# Editing a minibinder against ribosomal protein eL31

The target was large ribosomal subunit protein eL31 from Thermocladium.

Target sequence: MSEQQEKKTVNEITMNVNLRRTREVSRTKRTPYAIRMLKSLASRHLHVDADKVGISQSLNEAVWSRGIQKPPRKIKVKLIKYEDGSALIDLAAEQ

Starting binder: NAFLEMILEDYQTFQMFKRETPKRLAALEAKGPPDSKADKDEADLIENDLNFVRDNPTYYQQQKQYYLEMKAKLAAQQ

Folding the sequences together gives this model.
Amino acid sequence: MSEQQEKKTVNEITMNVNLRRTREVSRTKRTPYAIRMLKSLASRHLHVDADKVGISQSLNEAVWSRGIQKPPRKIKVKLIKYEDGSALIDLAAEQ
Amino acid sequence: NAFLEMILEDYQTFQMFKRETPKRLAALEAKGPPDSKADKDEADLIENDLNFVRDNPTYYQQQKQYYLEMKAKLAAQQ
Repeated sequence: MSEQQEKKTVNEITMNVNLRRTREVSRTKRTPYAIRMLKSLASRHLHVDADKVGISQSLNEAVWSRGIQKPPRKIKVKLIKYEDGSALIDLAAEQ
Repeated sequence: NAFLEMILEDYQTFQMFKRETPKRLAALEAKGPPDSKADKDEADLIENDLNFVRDNPTYYQQQKQYYLEMKAKLAAQQ
């Protein structure tokens, strides 16, 4: 709400993420695994605790759009780090 | 200053991936095509680490400039 408008961004990156590792888990676990992968990569690259990484509604909808068994194999995201050490992963514009 | 240390750490993290990920790729490729789970996992992680570096070619300059700006602001407040 209004508190989100007051958070200051420390840095912001955009990157393509290869999610093909999701094919290595059982089909009913693939989309949840894709979300965990995204949070793990944000934690790795932005130096944030994965527990403090949020997923935007638009990204969540994109990852879940074809159901639990068919997450996207690649997705372009924006990783946003805030001054309080939290982060948000948002969907970047498609190509 | 903890805030400056965070910015510096983020910049150093990007530099580490930029310097080391090509070396990790070369080492993996020297083994030939990946045929173990560990090597396939490493290959996938390297690809995403390369995307981090290659998709953000100005990140280094942006973070360095941001660090210098924040350092100057804090010095002026003293």

All structures and effects on binding described here were computed predictions, not measurements.

## Trial 1: D10E and F52Y

With D10E and F52Y, the design was expected to be a much weaker binder than the start. Binder Glu10 kept the salt bridge to target Lys81 but lost the shorter aspartate's hydrogen bond to target Asn11. Binder Tyr52 covered target Ile13, Met15 and His45 as phenylalanine had, but brought a hydroxyl to a largely nonpolar patch. Either edit could have been responsible.

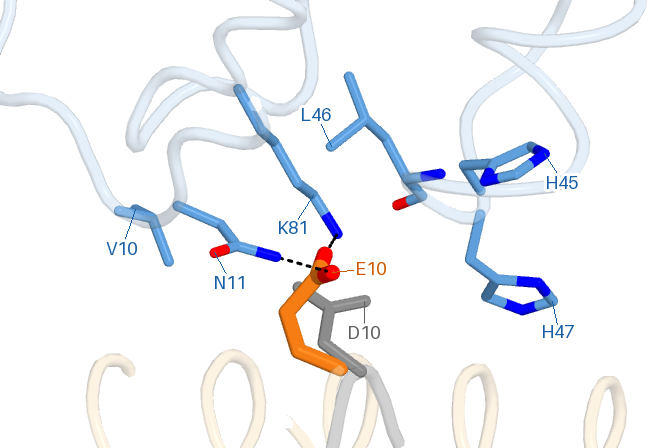
D10E is shown near target Asn11 and Lys81, with the old side chain gray, the new one orange and target residues blue. Each close-up shows one of several predicted models, with close polar atoms joined by dashes; the text goes by what most predictions agree on, which may be fewer bonds.

## Trial 2: F17N

F17N was expected to weaken binding greatly. Binder Phe17, in helix 1, had rested against target Arg44 and His45, and with a small polar asparagine there the complex could not be modelled reliably. The ring probably supplied necessary packing.

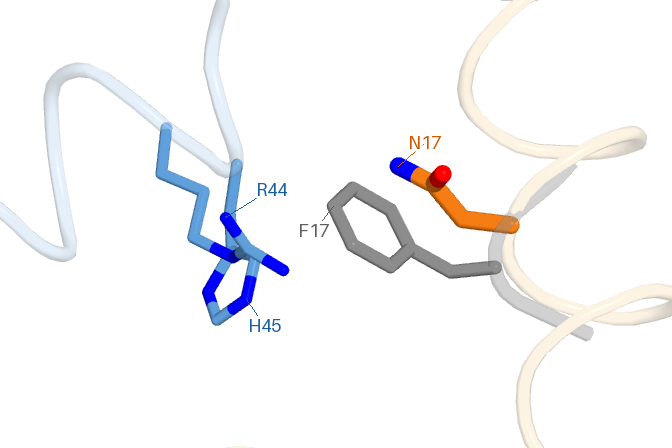
F17N is overlaid on the earlier pose beside target Arg44 and His45.

## Trial 3: T13Y and Y66F

T13Y with Y66F gave what was expected to be a stronger binder, and it became the incumbent. Binder Thr13 had hydrogen-bonded to target His47. Tyr13 instead bonded to the backbone of target Arg44 and packed against both residues, while binder Phe66 only grazed target Val10, where tyrosine had packed. Binder Asp10 switched its hydrogen bond from target Asn11 to His47, and binder Phe14 gained contact with target Leu46. Tyr13's broader contact plausibly helped, though the edits were not separated.

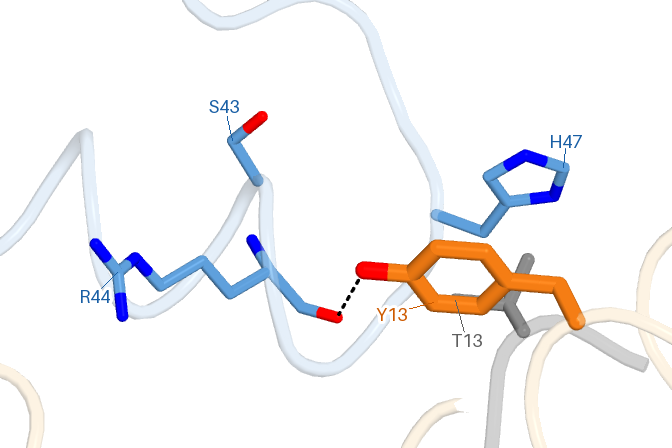
T13Y is shown near target Arg44 and His47, with the old binder overlaid on the new pose.

## Trial 4: D55E

D55E left predicted binding about unchanged and was not kept. In the incumbent, binder Asp55 had no consistent target contact, and the longer glutamate merely brushed target Asn16, suggesting a peripheral position.

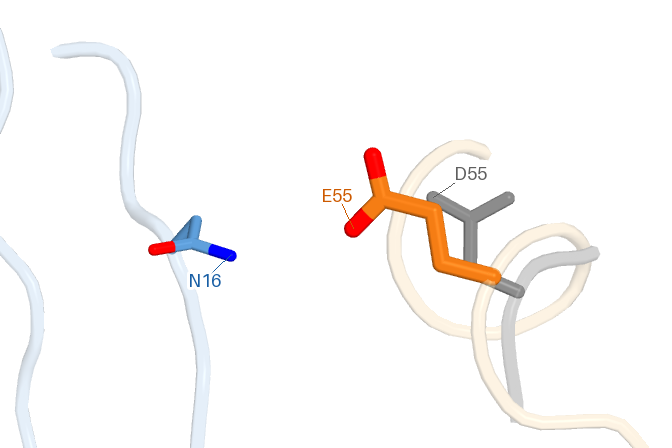
D55E is shown beside target Asn16.

## Trial 5: M6L and K40Q

A much weaker binder was expected from M6L plus K40Q. Binder Met6 had spanned target Val10 and Glu83, whereas the shorter, branched leucine reached only Val10. Binder residue 40 skimmed target Arg21 before and after. The lost reach may have mattered, but so may the lost lysine.

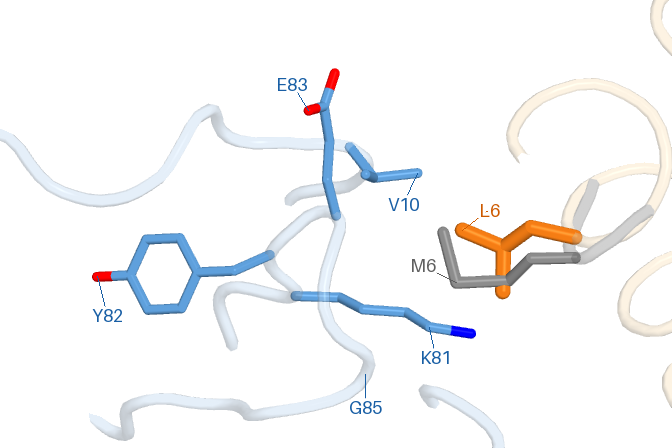
M6L is shown near target Val10, Lys81 and Glu83.

## Trial 6: F14K and I46Q

The F14K and I46Q variant was expected to be a weaker binder. Binder residue 14 traded nonpolar packing on target Leu46 for a hydrogen bond to the target's His45 backbone, while binder residue 46 stayed marginal to target Arg44. Binder Tyr13 also lost its packing on Arg44, and binder Asp10 and Gln63 lost hydrogen bonds. The new bond apparently did not compensate.

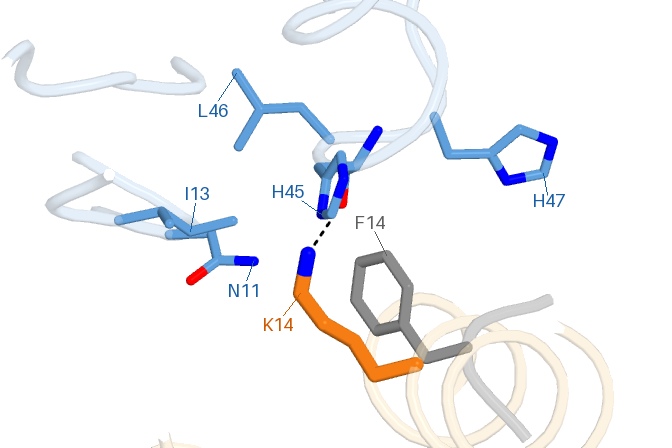
F14K is shown near target His45 and Leu46.

## Trial 7: Y59E

Predicted binding fell sharply with Y59E. Binder Tyr59, in helix 3, had hydrogen-bonded to target Asn11 and packed on Asn11 and Ile13, both on a target strand. Glutamate retained only a glancing contact with Ile13, its charge presumably a poor replacement for the ring.

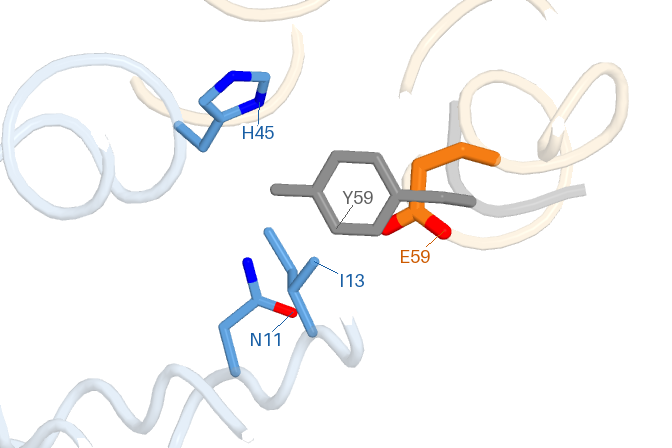
Y59E is shown beside target Asn11 and Ile13.

## Trial 8: F52M

F52M was expected to make a far weaker binder. Methionine still touched target Met15 and His45 but missed Ile13, and binder Glu42, Asp44 and Leu45 lost contacts further along helix 2. A flexible chain probably filled this patch less well than the flat phenyl ring.

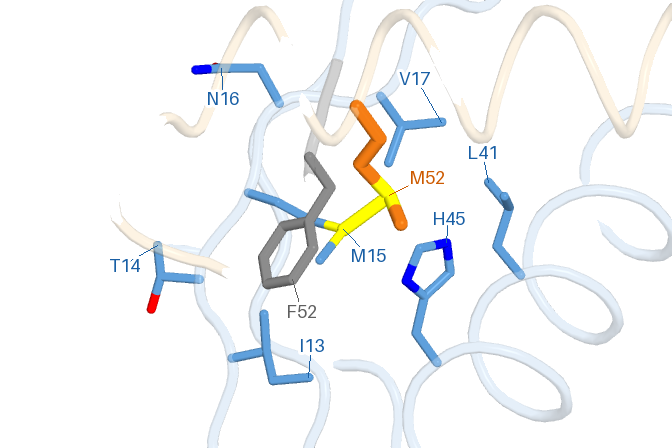
F52M is shown near target Ile13, Met15 and His45.

## Trial 9: F14W and N48S

Together, F14W and N48S were expected to give a much weaker binder. The bulkier binder Trp14 lost phenylalanine's packing on target Leu46. Binder Asn48 had bonded to the target's Asn18 backbone and packed on Asn18 and Leu41, whereas the shorter serine only bonded to target His45. Both positions gave up contacts, so neither could be singled out.

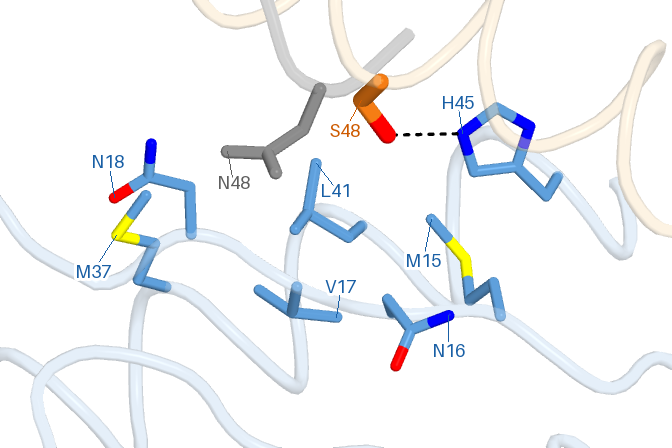
N48S is shown near target Asn18, Leu41 and His45.

## Trial 10: K40A and F66Y

K40A with F66Y was expected to be a weaker binder. Binder Ala40 lost the faint contact with target Arg21, and binder Tyr66 regained packing on target Val10. The pose shifted, adding contacts at target Met15, Asn16 and Asn18 but undoing helix 1 contacts with target Arg44, Leu46 and His47. The exchange seemed unfavorable, whichever edit drove it.

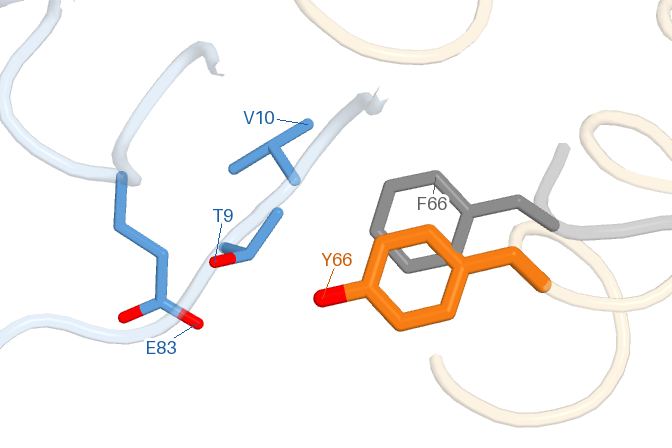
F66Y is shown near target Val10, with the old binder overlaid on the new pose.

## Trial 11: Y59L

A far weaker binder was expected from Y59L. Leucine preserved packing on target Ile13 but lost both the packing and the hydrogen bond at target Asn11. Taken with Y59E, this suggested that binder position 59 needed tyrosine's combination of ring and hydroxyl.

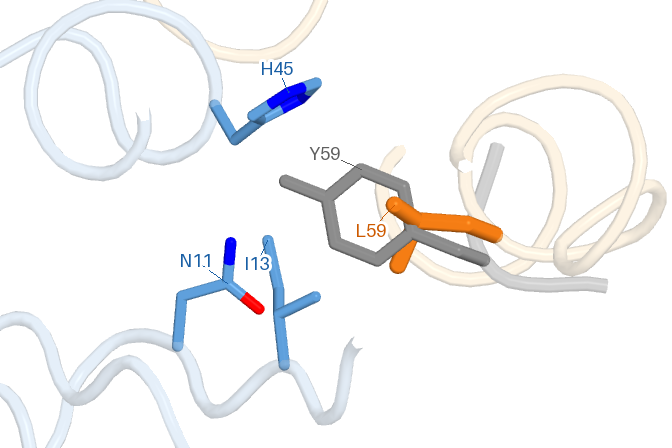
Y59L is shown beside target Asn11 and Ile13.

## Trial 12: D49W

D49W cut predicted binding strength steeply. Binder Asp49 had formed a salt bridge with target Arg44 and a hydrogen bond with target His45. Tryptophan only packed on His45, and binder Tyr13, Phe17 and Tyr59 lost contacts too. Despite a new salt bridge from binder Lys40 to target Glu24, bulk appeared no substitute for a compact acid.

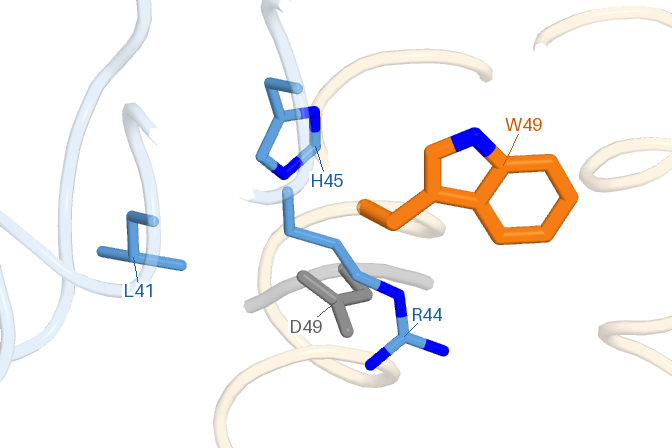
D49W is shown near target Arg44 and His45.

## Trial 13: F3M and E42I

The design carrying F3M and E42I was expected to be a much weaker binder, and it had no dependable pose. Binder Phe3 had packed on target Val10 and Glu83, and binder Glu42 had paired with target Arg44. Losing the ring, the charge or both could explain the result.

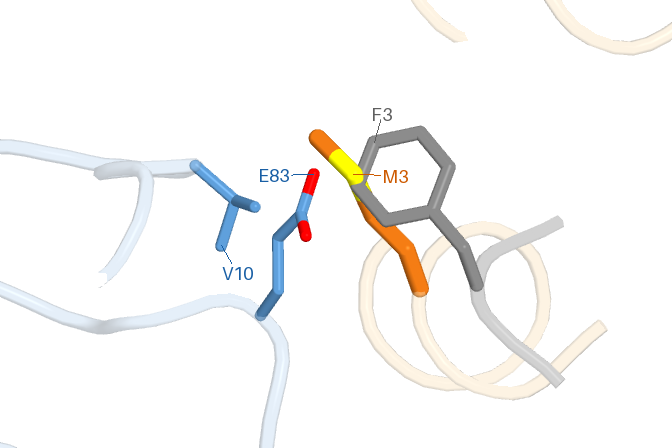
F3M is overlaid on the earlier pose near target Val10 and Glu83.

## Trial 14: K40R and N48Q

Much weaker binding was expected with K40R and N48Q. Binder Arg40, like lysine, hardly met target Arg21. Binder Gln48, one methylene longer than asparagine, kept target Leu41 but lost the packing and backbone bond at target Asn18, and the pose moved. As with serine, this hinted that length mattered at 48, though both variants carried a second edit.

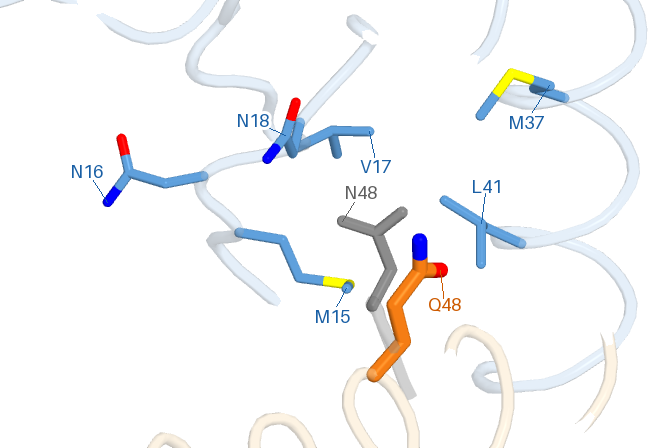
N48Q is shown near target Asn18 and Leu41.

## Trial 15: Y13H

Y13H was expected to yield a weaker binder. Histidine kept the bond to the target's Arg44 backbone and the packing on target His47 but no longer packed on Arg44. The larger tyrosine ring therefore seemed to contribute beyond its hydrogen bond.

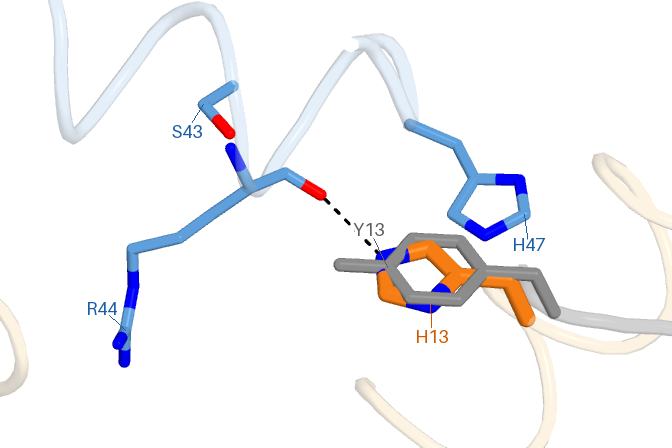
Y13H is shown beside target Arg44 and His47.

## Trial 16: D44N and L45F

Combining D44N and L45F was expected to produce a far weaker binder, whose placement was uncertain. Binder Asp44 had made a salt bridge to target Arg21, bonded to Tyr33 and packed on Met37. Binder Leu45 had nestled against target Ser40, Leu41 and Arg44. Neutralizing the acid or crowding the target helix were both plausible causes.

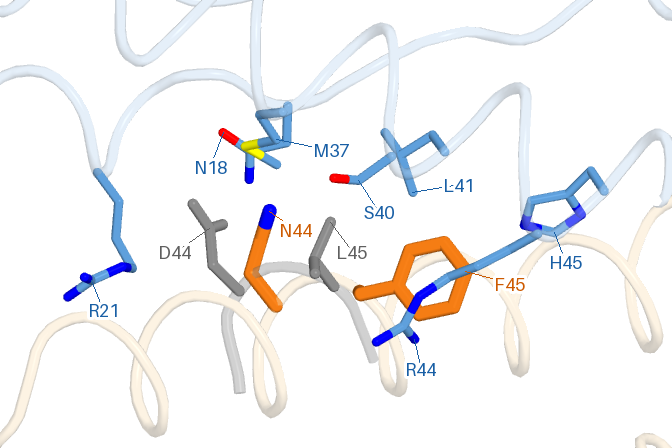
L45F and D44N are overlaid on the earlier pose near target Arg21, Met37, Leu41 and Arg44.

## Trial 17: Q63L

With Q63L, the design was expected to be a much weaker binder. Binder Gln63 had hydrogen-bonded to target Asn11, which leucine could not do, and binder Tyr13 lost its packing on target Arg44. A new salt bridge between binder Glu47 and target Arg20 apparently did not offset these losses.

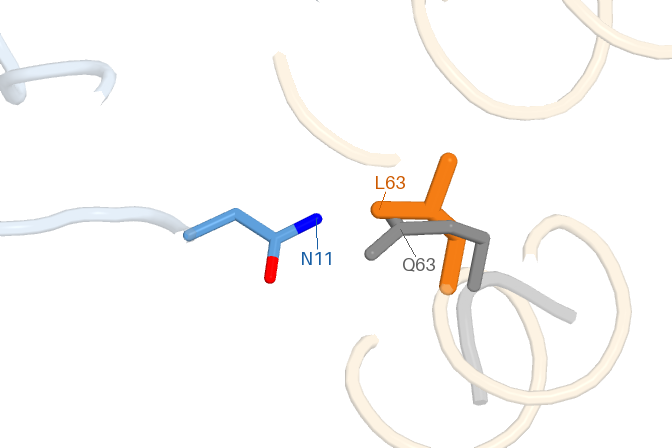
Q63L is shown beside target Asn11.

## Trial 18: V53I

V53I was expected to give a stronger binder and became the incumbent. Neither side chain at binder position 53 steadily touched the target, and binder Asp44 lost its bond to target Tyr33, so the contacts did not explain the gain. Better packing within the binder was one possibility.

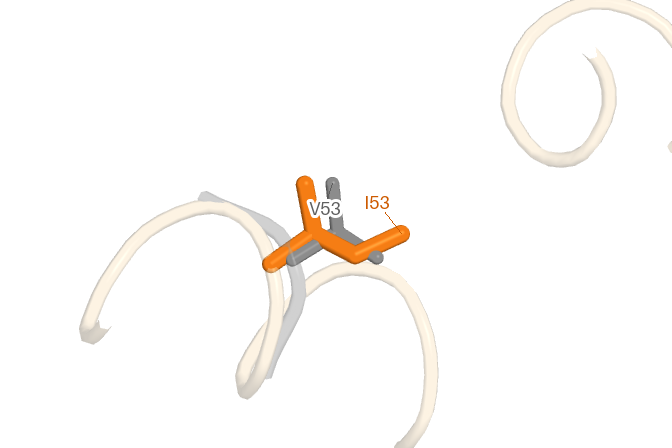
V53I is shown with no target residue close enough to draw.

## Trial 19: K40L

K40L was expected to be a far weaker binder than the new incumbent. Binder Lys40 had packed on target Arg21, which leucine scarcely reached. That small change did not fully explain the drop, although every variant replacing this lysine had fared worse.

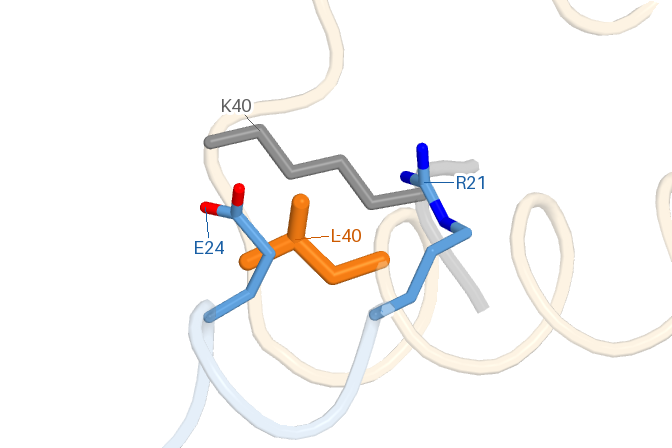
K40L is shown near target Arg21 and Glu24.

## The resulting design

The best design carried T13Y, V53I and Y66F. It had a confidently modelled interface and was expected to be a stronger binder than the start.

Final binder: NAFLEMILEDYQYFQMFKRETPKRLAALEAKGPPDSKADKDEADLIENDLNFIRDNPTYYQQQKQFYLEMKAKLAAQQ

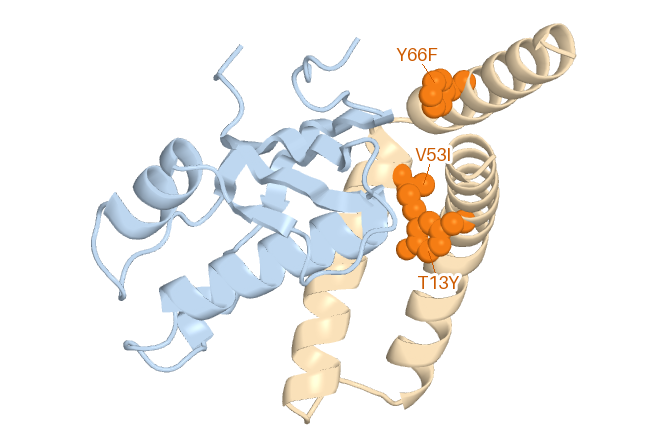
The final complex is shown with the target pale blue, the binder pale orange and the changed side chains as orange spheres.

## What the predictions favored

The predictions favored aromatic rings at binder Tyr13 and Phe17 against target Arg44, His45 and His47, at Phe52 over target Ile13, Met15 and His45, and at Tyr59 across target Asn11 and Ile13. They also favored a compact acid at binder position 49 for target Arg44 and His45, a hydrogen-bonding glutamine at 63 for target Asn11, lysine at 40 and isoleucine at 53.

Paired edits gave less certain support for nonpolar packing from binder Phe3, Met6, Phe14 and Leu45, for binder Asn48's bond to the target backbone, and for binder Asp10, Glu42 and Asp44 opposite target Lys81, Arg44 and Arg21, respectively. The changes to avoid were shrinking or removing the central rings, replacing polar partners with hydrophobic groups, and probably altering the length of side chains that already reached their hydrogen-bond partners.